The target was a glutaredoxin from Bacillaceae, possibly a single domain of that protein. Its site spanned helices, strands and loops, offering hydrophobic side chains alongside charged and polar ones.

Target sequence: MKPVSEIIIYTNEQCGFCKQQLDWMRKNGIHYTIKDVKNNEEHRSELIKFGARGTPFTIIKTGSEEHKVLGFNKAKLEKLLL

Starting antibody Fv: VH: DVQLQESGPGLVKPSQSLSLTCTVTGYTIGRYVLWNWIRQFPGNELEWMGYISYDGKTSYNPSLKSRISITRDTSKNQFFLQLNPVTTEDTATYYCARSIYKDYGFDYWGQGTLVTVSA VL: DIKMTQSPSLMSASPGEKVTMTCSASSSVSYVYWYQQKPRSSPKPWIYLTSYLASGVPARFSGSGSGTSYSLTISSMEAEDAATYYCQQYSNGRFTFGAGTKLEIK

All structures and binding outcomes here came from prediction, and none was measured. Numbering is sequential along each chain; binder residues carry HC (heavy chain) or LC (light chain), and unprefixed residues belong to the target.

In the starting design, the first lead, the light chain covered L22 and I34 and reached T11 through E13. The heavy chain lay along the stretch from R26 to Y32.

In step 1, the binder bearing HC Y108R and LC Y48F/Y52R was predicted to engage the target less tightly than the current lead. LC Y48, a framework residue, had rested against L22 and hydrogen-bonded to R26, which phenylalanine cannot do. LC Y52, in CDR-L2, had bonded to T11 and covered N12, E13, L22 and I34, while HC Y108 only grazed K27. The variant had no reliable pose, so its contacts were unknown.

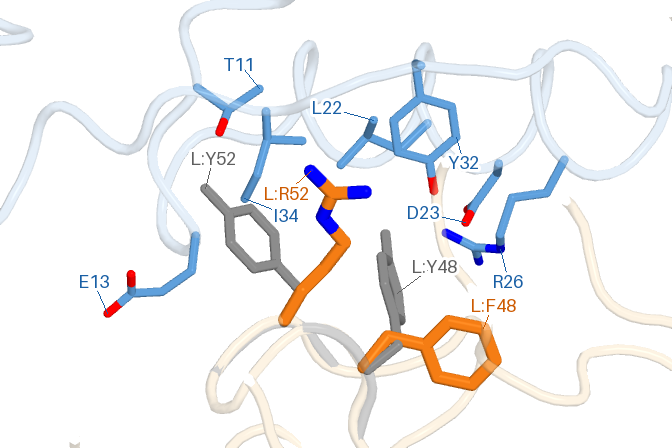
LC Y48F/Y52R overlaid on the earlier pose near T11, L22 and R26, with old side chains gray, new ones orange and target residues blue. Dashes in these pictures mark polar contacts in a single prediction; the text goes by what most predictions agree on, which may be fewer bonds.

In step 2, the LC Y52E change seemed to hurt predicted binding, and the pose became uncertain. Glutamate probably suited this spot poorly, replacing a broad ring with a negative charge near E13 and D36.

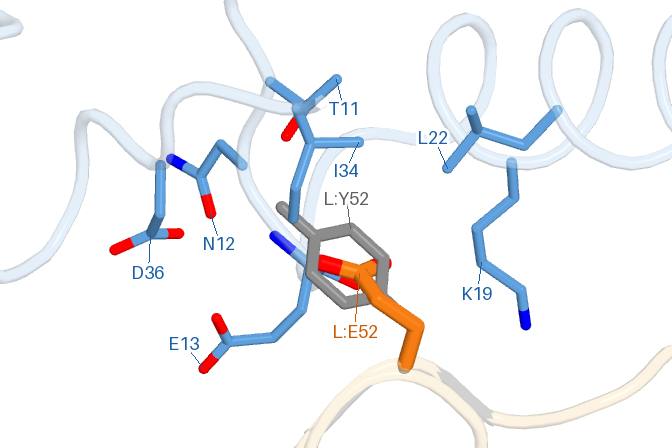
LC Y52E overlaid on the earlier pose near T11, E13, I34 and D36.

With LC Y48D/L49P/S55Q in step 3, the binder was expected to bind less avidly. LC L49 had leaned on I34, and LC S55 had brushed D23. No dependable pose emerged. Losing the ring over L22 or constraining CDR-L2 with proline could each have contributed.

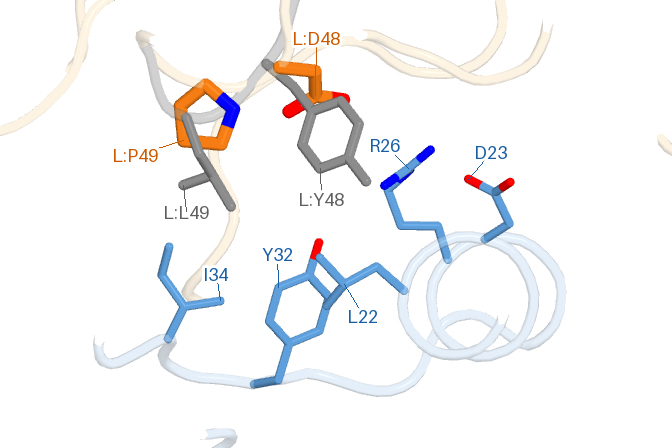
LC Y48D/L49P overlaid on the earlier pose near L22, R26 and I34.

Step 4 introduced HC Y27H/V33S and LC Y52H, and modelled engagement was looser than the current lead's. In CDR-H1, HC Y27 had bonded to the N28 backbone and HC V33 had skimmed G29. All the replacements were smaller, perhaps sacrificing surface on both chains, but the pose was too uncertain to tell.

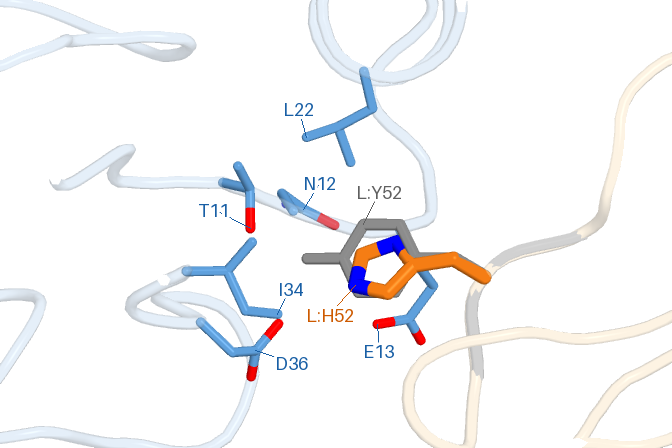
LC Y52H overlaid on the earlier pose near T11, L22 and I34.

In step 5, HC Y32N/R98L with LC Y48H appeared to hurt predicted binding. The mutations removed the HC Y32 ring from H31, the HC R98 side chain that bonded to the R26 backbone, and the tyrosine over L22. No convincing pose remained to separate their effects.

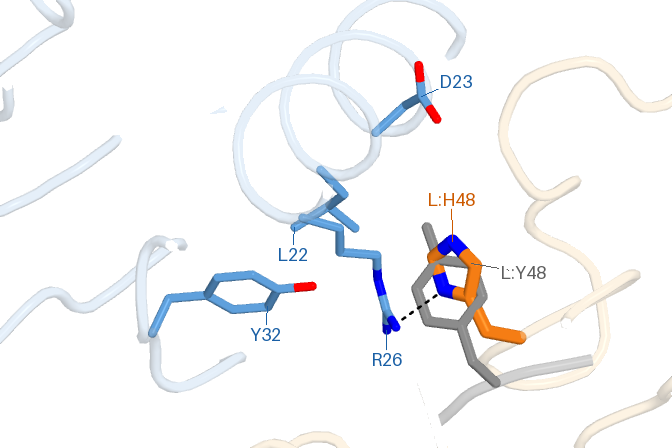
LC Y48H beside L22, D23, R26 and Y32.

With HC G30R in step 6, the binder was predicted to bind more avidly, and it became the current lead. The CDR-H1 glycine had made no consistent contact, and arginine only grazed L82. So faint a contact hardly explained the gain; replacing a flexible glycine may have steadied the loop.

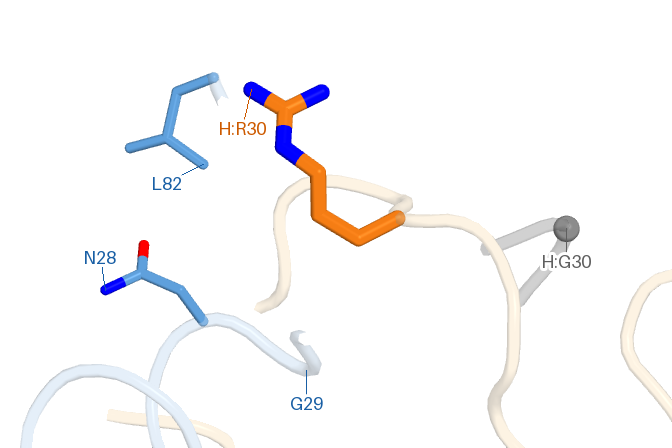
HC G30R near N28, G29 and L82, with the old binder overlaid on the new pose.

In step 7, the binder bearing HC T28S/I100L/K102G engaged far less tightly in the model than the current lead and lacked a reliable pose. In CDR-H3, HC I100 had lain against R26, G29 and H31, while HC K102 had skimmed S5 and H31 through T33. HC T28 had no regular contact. These contacts offered no clear reason for so large a loss.

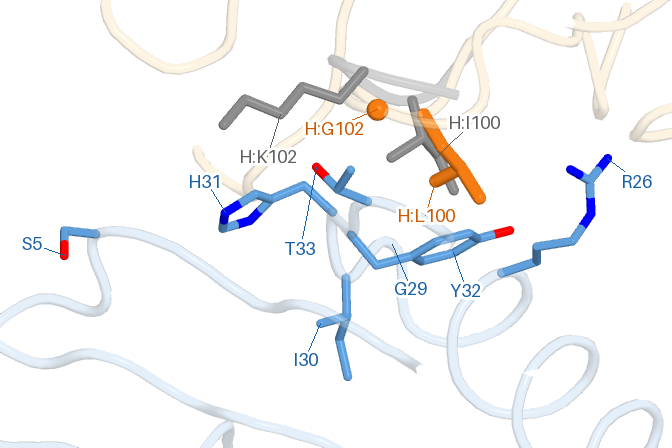
HC I100L/K102G beside R26, G29, H31 and Y32.

In step 8, the LC Y31S change seemed to hurt predicted binding badly, leaving the pose unresolved. This CDR-L1 tyrosine had rested on I34. Serine is small and polar, so the result suggested that covering that hydrophobic strand residue mattered greatly.

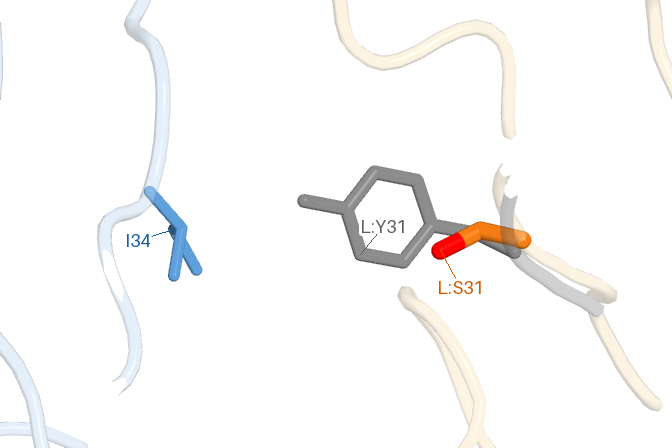
LC Y31S beside I34.

With LC S51K/Y52F/S55I in step 9, much less avid binding was expected. LC S51 had sat against E13, LC Y52 had bonded to T11 and the E13 backbone, and LC S55 had brushed D23. Phenylalanine lacked the hydroxyl, and lysine may have crowded E13 despite its complementary charge. Without a trustworthy pose, both explanations stayed tentative.

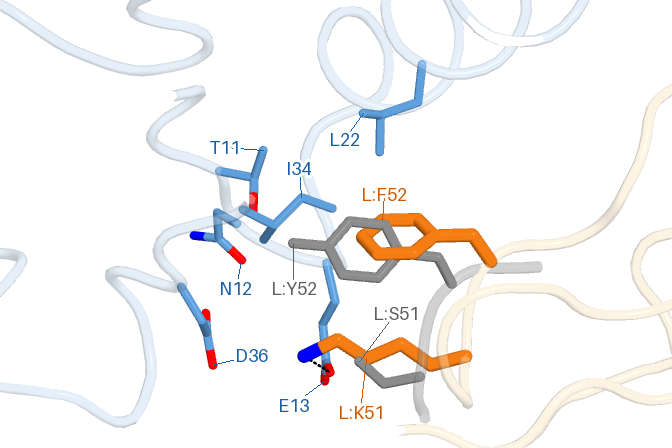
LC S51K/Y52F beside T11, N12, E13 and I34.

Step 10 combined HC Y108G with LC Y48K/S55I, and predicted engagement fell far below the current lead's. HC Y108 and LC S55 had made only glancing contacts, whereas LC Y48 had pressed against L22 and R26. No firm pose resulted. Lysine there plausibly both lost the ring's packing and repelled R26.

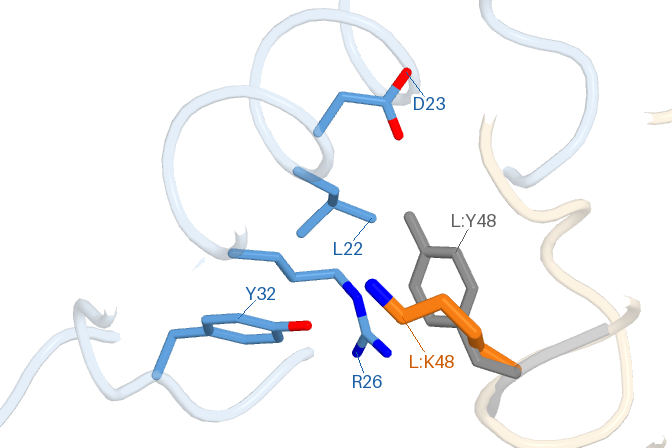
LC Y48K overlaid on the earlier pose near L22 and R26.

In step 11, HC Y32H/I100L/K102G seemed to help predicted binding and was carried forward. HC H32 kept the contact with H31, HC L100 lay against R26 and G29 but left H31, and HC G102 just brushed Y32 and T33. HC R30 now bonded to the N28 backbone and rested on G29. The same CDR-H3 pair had fared badly in step 7, so its effect apparently depended on whether HC T28S or HC Y32H accompanied it.

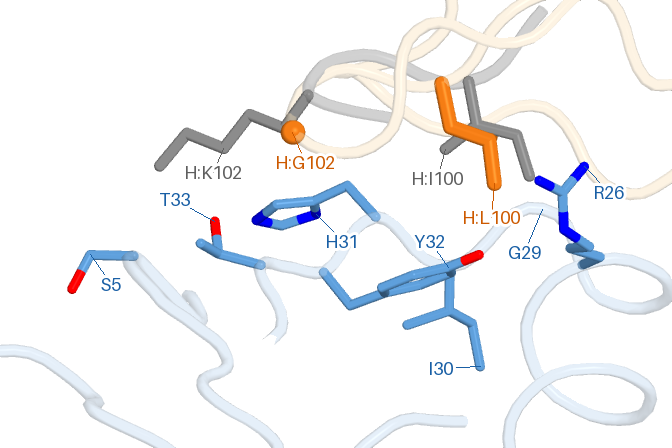
HC I100L/K102G beside R26, G29, H31, Y32 and T33.

With HC S53R/D107Y and LC L49V in step 12, the binder was expected to bind far less avidly. HC D107, in CDR-H3, had formed a salt bridge with R26; tyrosine kept only the packing. LC V49 still touched I34, and LC Y31 gained a bond to its backbone, but LC Y52 lost contact with it. Position HC 53 stayed clear of the target. The lost charge pair and altered cover of I34 were both plausible causes.

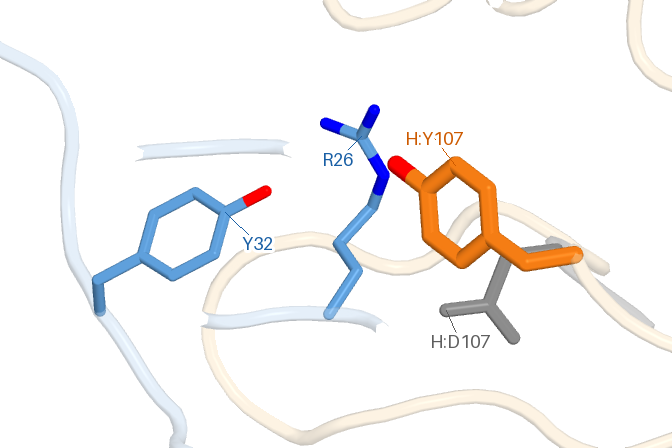
HC D107Y beside R26 and Y32.

In step 13, the binder bearing HC R98F/D107Y and LC A54D was predicted to engage more tightly, and it became the current lead. HC F98 gave up the bond to the R26 backbone, and HC Y107 again traded a salt bridge for packing alone. This time, however, LC D54 formed a new salt bridge with R26 from a previously idle CDR-L2 position, possibly supplying the compensation missing in step 12. HC Y27 also gained packing on K27, HC H32 a hydrogen bond to H31, and HC L100 contact with I30.

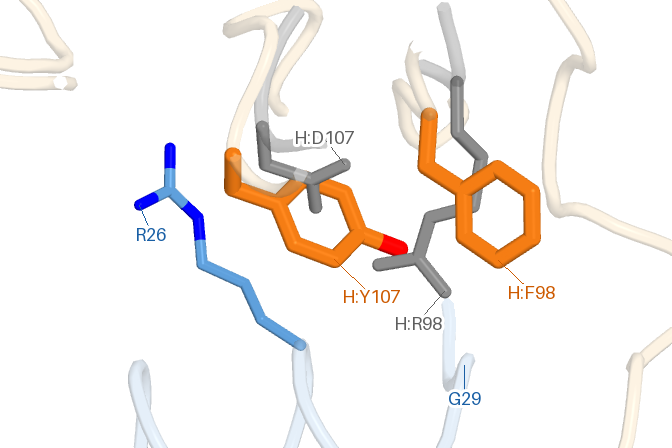
HC R98F/D107Y near R26 and G29.

In step 14, the LC L49Y change appeared to hurt predicted binding. Tyrosine kept the contact with I34 and added Y32, so the contacts did not explain the loss. The larger ring may have fitted less comfortably.

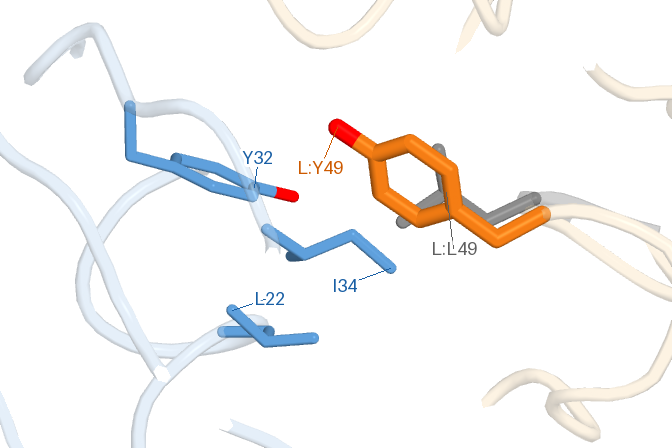
LC L49Y beside L22, Y32 and I34.

With HC Y27N/R30F and LC Y52G in step 15, the binder was expected to bind about as before, and the current lead was retained. Both HC positions lost their hold on the R26 to G29 stretch. LC G52 gave up the tyrosine's network around T11 and only grazed I48. The pose was different, so the tie said little about whether these side chains were dispensable in the original arrangement.

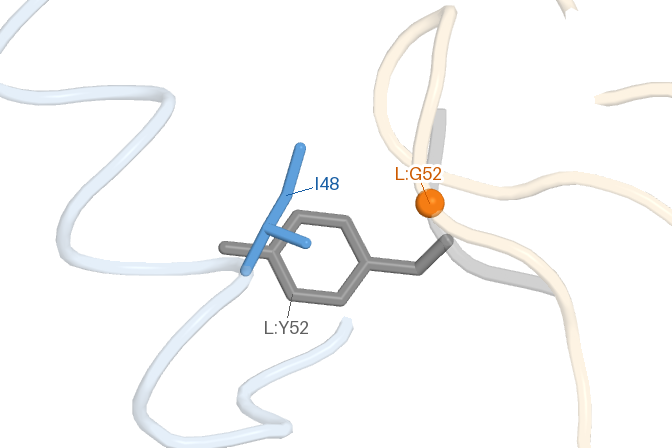
LC Y52G near I48, with the old binder overlaid on the new pose.

Step 16 introduced HC D103Y and LC Y31M/Y52N, and modelled engagement was far weaker than the current lead's, with no credible pose. HC D103 had paired with R26 and hydrogen-bonded to Y32. LC Y31 had covered I34, and LC Y52 had bonded to T11, D36 and the backbone of N12 and E13. Any of these losses could have mattered.

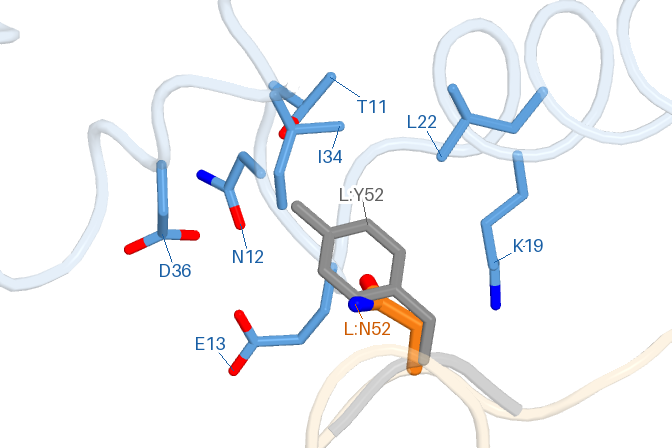
LC Y52N overlaid on the earlier pose near T11, E13, I34 and D36.

The best design came from step 13 and carried HC G30R/Y32H/R98F/I100L/K102G/D107Y and LC A54D. Its predicted binding was far better than the starting design's, with moderate confidence in the interface.

Final sequence: VH: DVQLQESGPGLVKPSQSLSLTCTVTGYTIRRHVLWNWIRQFPGNELEWMGYISYDGKTSYNPSLKSRISITRDTSKNQFFLQLNPVTTEDTATYYCAFSLYGDYGFYYWGQGTLVTVSA VL: DIKMTQSPSLMSASPGEKVTMTCSASSSVSYVYWYQQKPRSSPKPWIYLTSYLDSGVPARFSGSGSGTSYSLTISSMEAEDAATYYCQQYSNGRFTFGAGTKLEIK

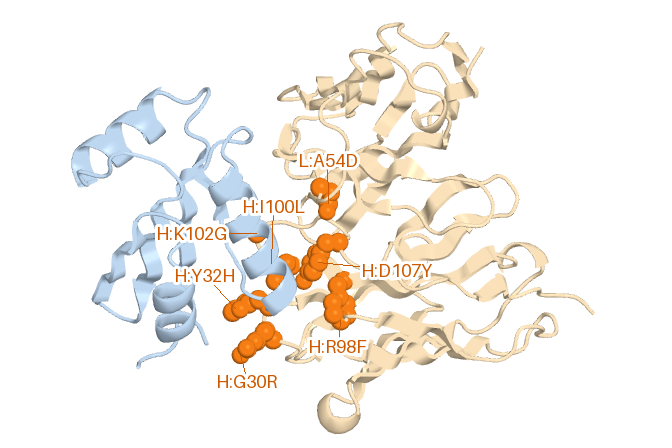
The final complex, with the target pale blue, the binder pale orange and side chains that differ from the start as orange spheres.

The predictions favored surrounding R26 with acidic partners, HC D103 and LC D54, and with packing from HC L100, HC Y107 and LC Y48. They favored hydrophobic cover for L22 and I34, supplied by tyrosines at LC 31, 48 and 52 and leucine at LC 49. LC Y52 also provided hydrogen bonds around T11 and D36, beside a small LC S51. Along R26 through H31, the preferred design used hydrogen-bonding side chains: HC Y27 and HC R30 for the backbone, and HC H32 for H31.

The clearest mutations to avoid, each tested alone, were serine at LC 31, glutamate at LC 52 and tyrosine at LC 49. Evidence from combined mutations also argued, less firmly, against replacing LC Y48 or removing an acidic partner of R26 without supplying another.